Student: The target is a DUF4810 domain-containing protein from an uncultured Duncaniella species: MKHLTTKIVAVSCLVFLTASCMPTTKTLYSWGDYEKASYEYTKDPSDKNTQKLHKCFDQMESKQKGTRKTVPPGICAEKAYLLVKQGKTDEALAMLDKEIKLYPESKPFIEKIKKQITQ

The starting binder is a nanobody: QVQLVESGGGLVQPGGSLRLSCVDSRSLSRSSVPNWYRQAPGKERELVAALFLPILTLYADSVKGRFTISRDNAKNTVYLQMRDLKPEDTAVYYCNLFDLVTGVETPWGQGTQVTVSS

Predicted complex (target, then binder):
């Protein structure tokens, strides 16, 4: 039995033409080059791509340009995972605690990550 | 408001493969964690896989190495690629999204049945 599916044909890109005073040209978070850096790492987890990804994380933390003025949700946890791969478990655990501090509602998932990396 | 539609289940023989799909009628949020759960008859629903972000995935021990979760943001679709299927994988499979910021989960859909039997 099929549930209702709603297909919305793209009506128009005209909506962006109606507002000369759009409330913001900024998003909640700036991601920098994360999408490309993370993709390259998943294809080839070389030292070079690991270093590029770490720099991307550091920029999101220290040079955040999004309106929330903080690192995007999940990024501290991903940095922790990368740190574990590098044998830096203490630093990884600190990053997971930072994730929970910034996003308390993520705690159920972060605790699962902690279990996985400390086994 | 968000509705997820699971598909791709079916009857397969042991050792077979299936790819489950989960389509969101609206765009996937970057703060949303796609999850796959399964529930076999008489058992509690269990987490099978979660895609936290592209690098960080979680898998149940029973499926590690055999199942892969992924997403295609252009298609608003989350996948569960299942390989080397076993009779104990027989269950109804459900997807949902967990929002890291709000802690809210999408409601359960009807799921998609996977049956592994000779």
């Amino acid at each position: 039995m099929k549930h209702l599916t709603t297909k919305i044909v793209a009506v128009s890109c005209l909506v962006f033409l109606t507002a000369s005073c759009m409330p913001t040209t900024k998003t909640l978070y700036s991601w920098g080059d994360y999408e490309k850096a993370s993709y390259e790492y998943t294809k080839d987890p070389s030292d070079k791509n690991t270093q590029k990804l770490h720099k991307c994380f550091d920029q999101m933390e220290s040079k955040q340009k999004g309106t929330r003025k903080t690192v995007p949700p999940g990024i501290c946890a991903e940095k922790a995972y990368l740190l574990v791969k590098q044998g830096k478990t203490d630093e990884a655990l600190a990053m997971l605690d930072k994730e929970i501090k910034l996003y308390p509602e993520s705690k159920p998932f972060i605790e699962k990550i902690k279990k996985q990396i400390t086994q | 408001q968000v509705q997820l539609v699971e598909s791709g289940g079916g009857l397969v023989q042991p050792g077979g493969s299936l790819r489950l799909s989960c389509v969101d009628s609206r765009s996937l949020s970057r703060s949303s964690v796609p999850n796959w759960y399964r529930q076999a008859p008489g058992k509690e629903r269990e987490l099978v896989a979660a895609l936290f972000l592209p690098i960080l995935t979680l898998y149940a021990d029973s499926v590690k190495g055999r199942f892969t979760i992924s997403r295609d943001n252009a298609k608003n679709t989350v996948y569960l690629q299942m390989r080397d299927l076993k009779p104990e994988d027989t269950a109804v499979y459900y997807c949902n999204l967990f929002d890291l910021v709000t802690g809210v989960e999408t409601p359960w859909g009807q799921g998609t049945q996977v049956t592994v039997s000779s």

Where do they meet?

Tutor: On a mostly helical site including the target's Tyr41, Glu78, Tyr81, Phe109 and Ile113, with Trp31 and Pro73 in loops. All three binder CDRs take part. Numbering is sequential along each chain, without an antibody scheme. Every structure and outcome here is computed, not measured.

Student: The first candidate changes binder Phe98 to Ile and Leu100 to Asn. In CDR3, Phe98 touches target Phe109, and Leu100 touches Pro73 and Ser106. Weaker or stronger?

Tutor: Much weaker, by prediction, with no reliable pose. Losing an aromatic ring or turning a hydrophobic contact polar could each be responsible. The starting binder remains the working design.

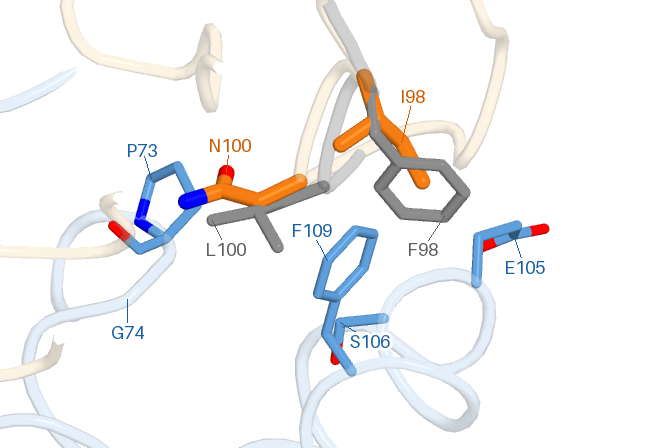
Phe98 to Ile and Leu100 to Asn, overlaid on the earlier pose near target Pro73, Ser106 and Phe109, with old side chains gray, new ones orange and target residues blue. Throughout, dashed lines are the polar contacts of just the one model drawn; the text goes by what most predictions agree on, which may be fewer bonds.

Student: Binder Phe52, in CDR2, lies against target Gly74, Ala77, Phe109, Ile110 and Ile113. Does Phe52 to Gly sacrifice binding strength?

Tutor: No, predicted strength improves. Gly52 only grazes target Glu78 and Phe109, and binder Asn35 loses Phe109. However, the binder gains hydrogen bonds from its Leu53 backbone to Glu78 and from Thr57 to Tyr81, while Phe98 reaches Pro108. Removing the ring may let the loop settle better. Gly52 enters the working design.

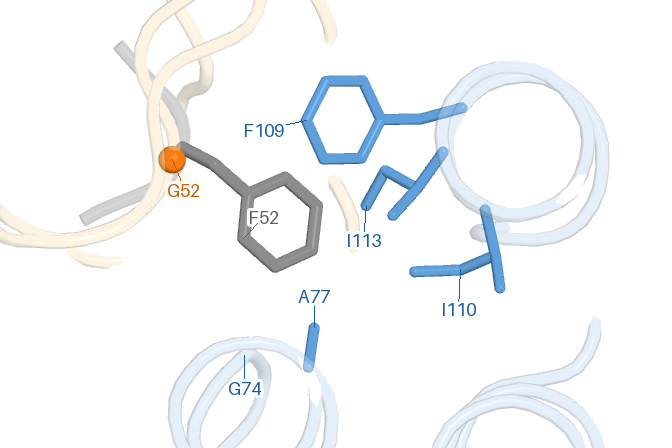
Phe52 to Gly, near target Ala77, Phe109 and Ile113.

Student: Binder Ile55 contacts the target's Tyr41, Leu53 and Glu78, with a backbone hydrogen bond to Glu78. Tell me what Ile55 to Gly does to affinity.

Tutor: It lowers predicted affinity sharply, leaving no dependable pose. Glycine probably empties a hydrophobic pocket and loosens the backbone. Ile55 stays.

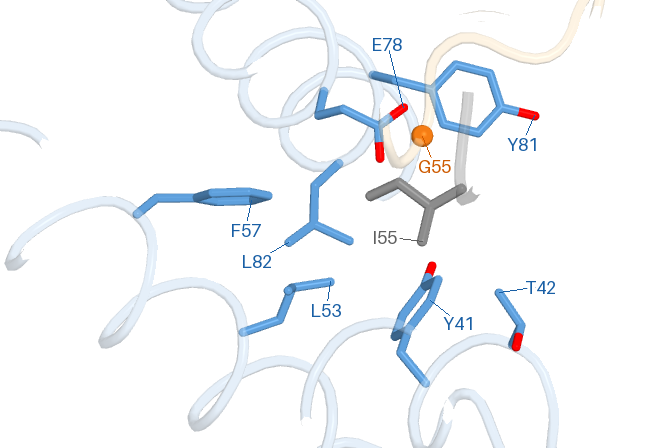
Ile55 to Gly, overlaid on the earlier pose near target Tyr41, Leu53 and Glu78.

Student: Take Ile55 to Leu together with Leu58 to Gln. Binder Leu58 rests on target Phe109, Lys112, Ile113 and Gln116. Might this pair make a weaker binder?

Tutor: Yes, a far weaker one is predicted, and its placement is uncertain. One replacement alters branching and the other adds polarity, but this candidate cannot separate them. Neither is kept.

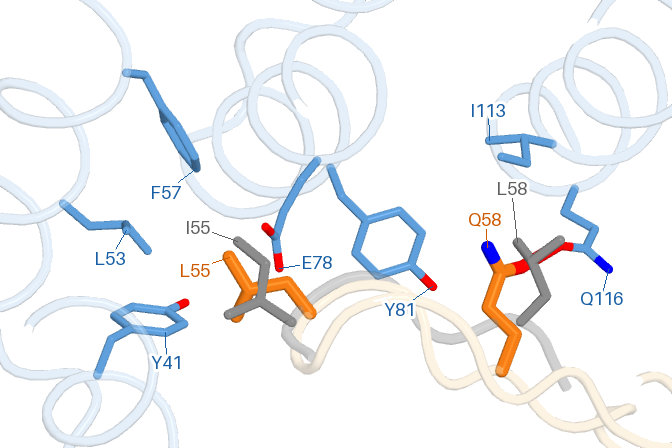
Ile55 to Leu and Leu58 to Gln, near target Tyr41, Glu78 and Ile113.

Student: And Leu58 to Gln alone, at that same patch: weaker or stronger?

Tutor: Much weaker in the prediction, again without a trustworthy pose. An amide likely suits the nonpolar surface around target Ile113 poorly. This replacement is dropped, and since it could explain the previous result, leucine at 55 remains unjudged.

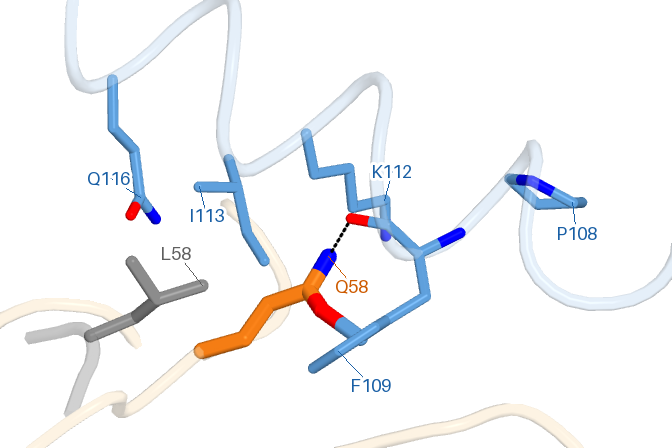
Leu58 to Gln, near target Phe109, Lys112, Ile113 and Gln116.

Student: Binder Leu56 sits among target Ala77, Tyr81, Phe109 and Ile113, its backbone bonded to Glu78. Does Leu56 to Lys cost binding strength?

Tutor: Yes, predicted strength falls steeply, and no convincing pose emerges. Burying a charge among those hydrophobic residues is probably costly, even with Glu78 nearby. Leu56 stays.

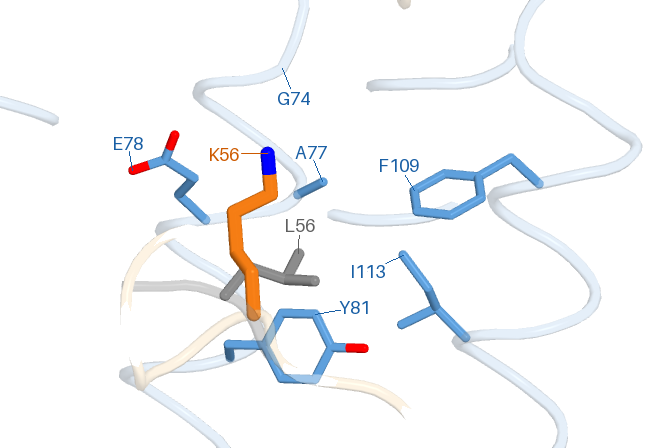
Leu56 to Lys, near target Ala77, Glu78, Tyr81 and Ile113.

Student: Back at the pocket by target Tyr41, Leu53 and Glu78, what does binder Ile55 to Phe do to affinity?

Tutor: It lowers predicted affinity. The ring keeps those neighbors and adds Tyr81, and binder Thr57 gains a backbone bond to Gln116. But the backbone bonds from binder positions 55 and 56 to Glu78 disappear, as do Tyr37's bond to Lys112 and Pro54's contact with Tyr34. The extra bulk seems to displace the loop, so Ile55 remains.

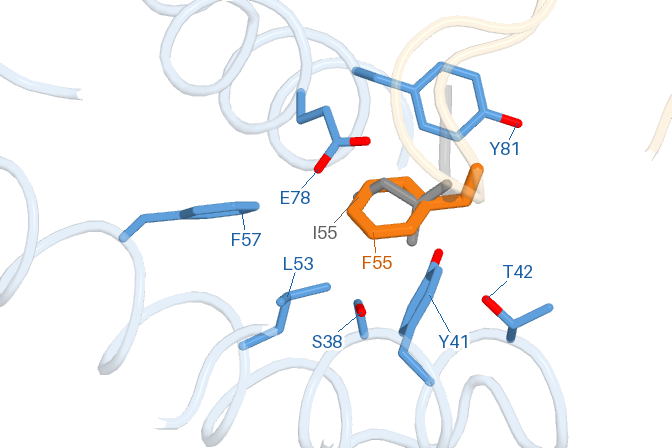
Ile55 to Phe, near target Tyr41, Leu53, Glu78 and Tyr81.

Student: Binder Phe98 now covers target Ser106, Pro108 and Phe109. I wonder whether Phe98 to Ile, by itself, makes a weaker binder.

Tutor: Yes, far weaker as modelled, with no settled pose. Isoleucine is hydrophobic too, so the ring's reach and flat face probably matter against Pro108 and Phe109. Phe98 is retained.

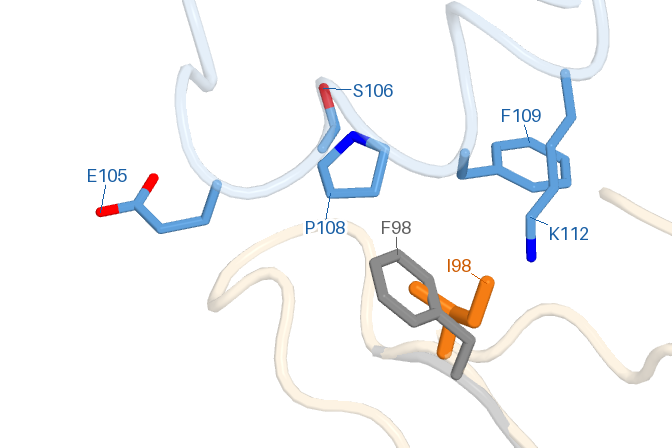
Phe98 to Ile, near target Ser106, Pro108 and Phe109.

Student: Binder Ser31, in CDR1, touches target Pro73, while Asp99 has no consistent contact. Weaker or stronger with Ser31 to Phe and Asp99 to Asn?

Tutor: Stronger, by prediction. Phe31 meets target Tyr29, Trp31 and Pro73, while Asn99 still has no steady partner. Binder Leu100 loses a backbone bond to Ser106, and Val101 leaves Tyr103. Aromatic packing is a plausible reason for the gain, but neither replacement is tested alone. Both join the working design.

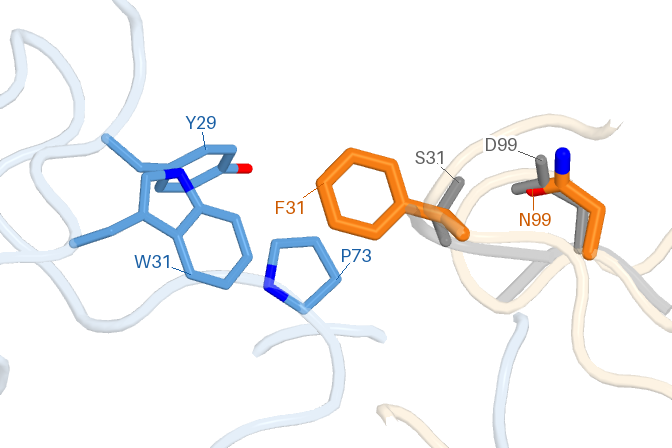
Ser31 to Phe and Asp99 to Asn, with target Tyr29, Trp31 and Pro73.

Student: Binder Pro54 only brushes target Tyr34, Ser38 and Glu78. Does Pro54 to Ser sacrifice strength?

Tutor: No, computed strength improves. Ser54 hydrogen-bonds to Tyr34 and Glu78, and its backbone also bonds to Glu78. Binder Leu53 gains contact with Ile75 but loses a backbone bond to Tyr34. Serine offers a hydroxyl and a backbone NH, both absent from proline, which likely suits this polar spot. Ser54 is carried forward.

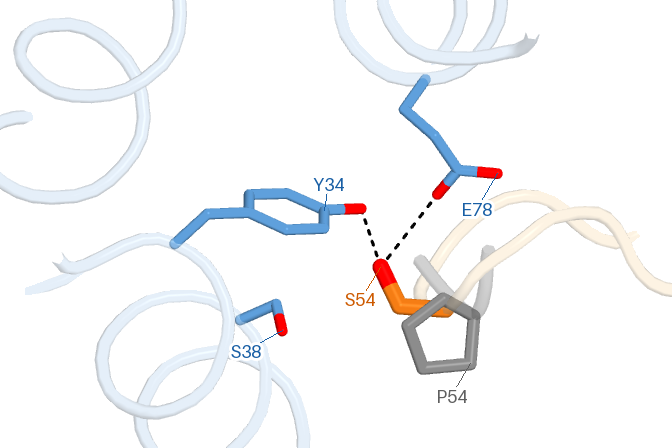
Pro54 to Ser, near target Tyr34, Ser38 and Glu78.

Student: Binder Leu51 hardly reaches target Phe109. Tell me what Leu51 to Met does to affinity.

Tutor: It leaves predicted affinity about unchanged. Methionine makes equally little contact, so the target presumably has little to distinguish them by. Leu51 stays.

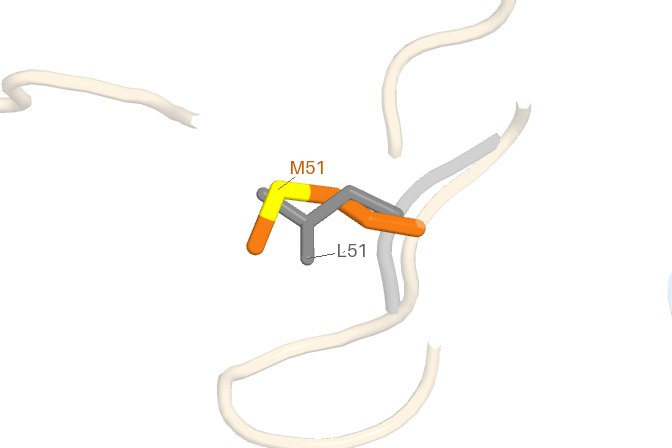
Leu51 to Met, with no target residue close enough to draw.

Student: Binder Ile55 now contacts target Tyr41, Leu53, Tyr81 and Leu82, and Leu58 contacts Lys112, Ile113 and Gln116. Would Ile55 to Met with Leu58 to His make a weaker binder?

Tutor: Yes, weaker in the prediction. Met55 keeps the backbone bond to Glu78 but shifts to target Tyr39 and Thr42. His58 touches Tyr81 and Ile113 and bonds to Gln116. Binder Asn35, Tyr37 and Leu47 gain contacts, yet Ser54 loses its side-chain bonds to Tyr34 and Glu78. The loop appears to slip, through either replacement or both, and neither is kept.

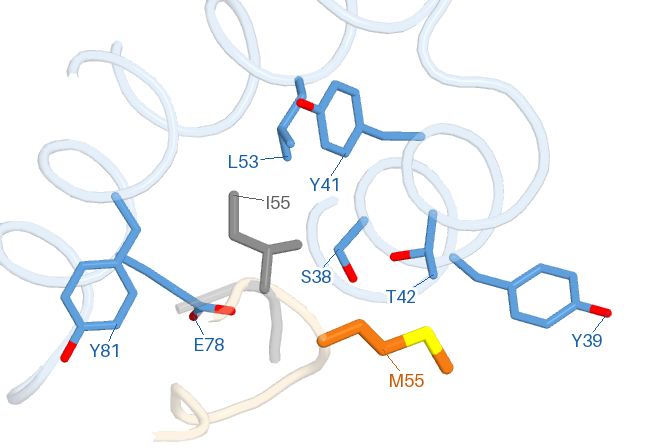
Ile55 to Met, near target Tyr39, Tyr41, Thr42 and Glu78.

Student: Binder Val101 leans on target Pro73. Weaker or stronger with Val101 to Leu?

Tutor: Neither, as predicted. Leucine keeps Pro73 and adds Tyr103, but that extra contact may be too peripheral to matter. Val101 remains.

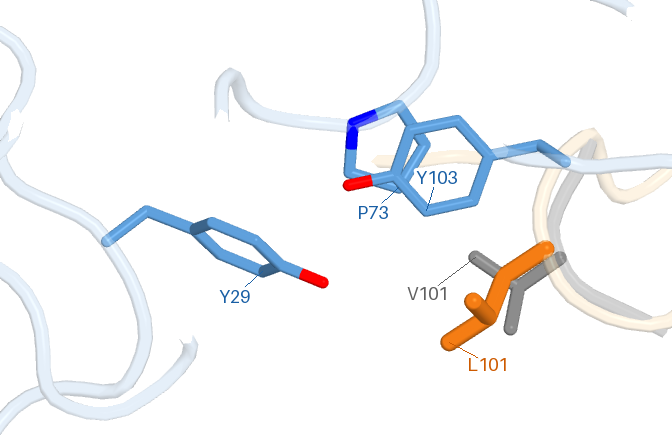
Val101 to Leu, near target Pro73 and Tyr103.

Student: Does binder Leu58 to Met, against target Lys112, Ile113 and Gln116, give up strength?

Tutor: No, predicted strength is roughly preserved. Methionine touches the same residues. Set beside the glutamine result, this suggests that the patch wants a nonpolar side chain and allows some freedom of shape. The working design keeps Leu58.

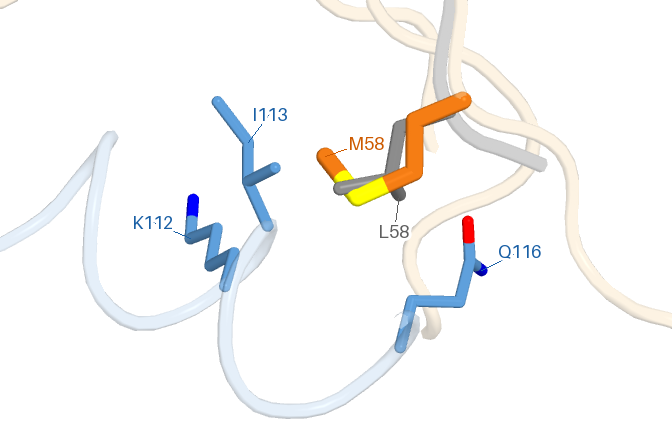
Leu58 to Met, near target Lys112, Ile113 and Gln116.

Student: Binder Phe31 lies on target Tyr29, Trp31 and Pro73, and Gly52 skims Glu78 and Phe109. What do Phe31 to Ala and Gly52 to Arg together do to affinity?

Tutor: They lower predicted affinity greatly, and the binder adopts a different pose. Ala31 ends up faintly touching target Tyr81 and Gln116, while Arg52 bonds to Thr42 and lies against Glu78. Lost aromatic packing, renewed bulk at 52, or both could be the cause. Neither replacement is adopted.

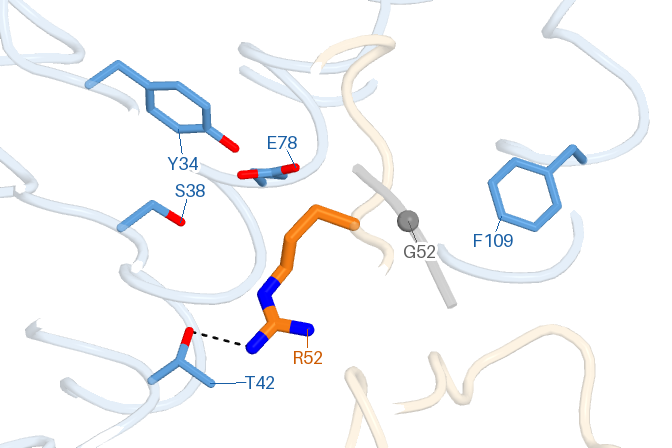
Gly52 to Arg, near target Thr42, Glu78 and Phe109.

Student: The binder's Leu53 contacts target Trp31, Gly74, Ile75 and Glu78, and its Leu56 contacts Ala77, Tyr81 and Ile113. Both backbones bond to Glu78. Might Leu53 to Thr with Leu56 to Arg weaken binding?

Tutor: Yes, predicted binding is far weaker, with no reliable placement. Arginine may pay the same price for buried charge as lysine, while threonine offers less nonpolar surface. Their shares are unknown, and both leucines stay.

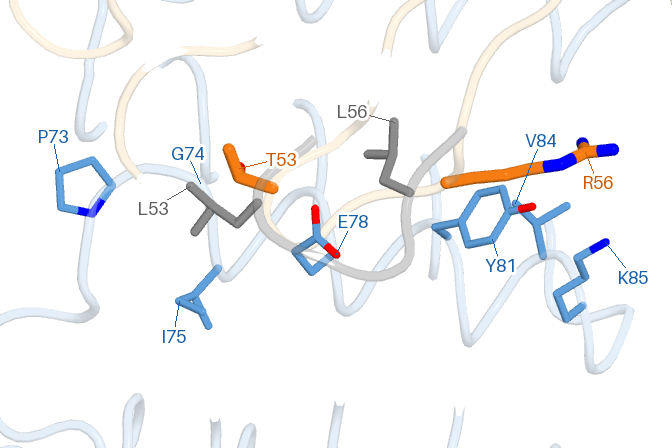
Leu53 to Thr and Leu56 to Arg, overlaid on the earlier pose near target Ile75, Glu78 and Tyr81.

Student: Binder Ile55 still sits among target Tyr41, Leu53, Tyr81 and Leu82, its backbone bonded to Glu78. Weaker or stronger with Ile55 to Pro?

Tutor: Much weaker, by prediction. Pro55 touches only target Thr42 and has no backbone NH to offer Glu78. Binder Leu53 loses packing on Ile75 and Glu78, and Leu56 leaves Ala77. Proline probably distorts the loop as well as vacating the pocket. Ile55 stays.

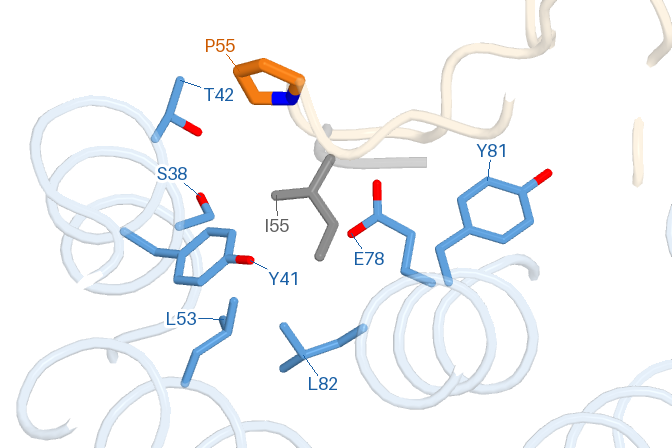
Ile55 to Pro, near target Tyr41, Thr42, Glu78 and Tyr81.

Student: Which design comes out best overall?

Tutor: The one carrying Ser31 to Phe, Phe52 to Gly, Pro54 to Ser and Asp99 to Asn. It is predicted to bind far better than the starting nanobody, with a confidently modelled interface.

Its sequence is: QVQLVESGGGLVQPGGSLRLSCVDSRSLSRFSVPNWYRQAPGKERELVAALGLSILTLYADSVKGRFTISRDNAKNTVYLQMRDLKPEDTAVYYCNLFNLVTGVETPWGQGTQVTVSS

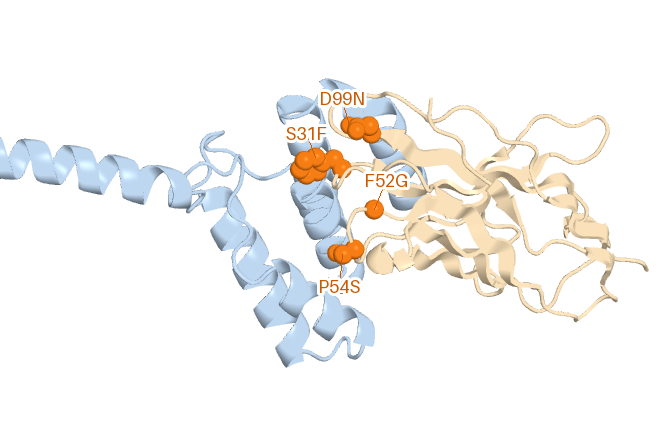
The final complex, with the target pale blue, the binder pale orange and side chains that differ from the start as orange spheres.

Student: So what does this target want from a binder?

Tutor: The predictions favor a CDR2 whose backbone, from 53 through 56, hydrogen-bonds to target Glu78. They prefer glycine at binder position 52, and serine at 54 to bond with target Tyr34 and Glu78.

Around those bonds they favor fitted hydrophobic side chains. Binder Leu53 lies by target Trp31 and Ile75, Ile55 by Tyr41 and Leu82, Leu56 by Ala77 and Tyr81, and leucine or methionine at 58 by Ile113. Binder Phe98 supplies a ring against target Pro108 and Phe109. Phe31 appears to suit the target's Tyr29 and Trp31, though its contribution is never isolated. Binder positions 51 and 101 tolerate the conservative replacements tried.

The predictions argue against bulk at 52, glycine, proline or phenylalanine at 55, positive charge at 56, glutamine at 58 and isoleucine at 98. A side chain with more contacts is not necessarily favored, especially when it disturbs the hydrogen bonds to target Glu78.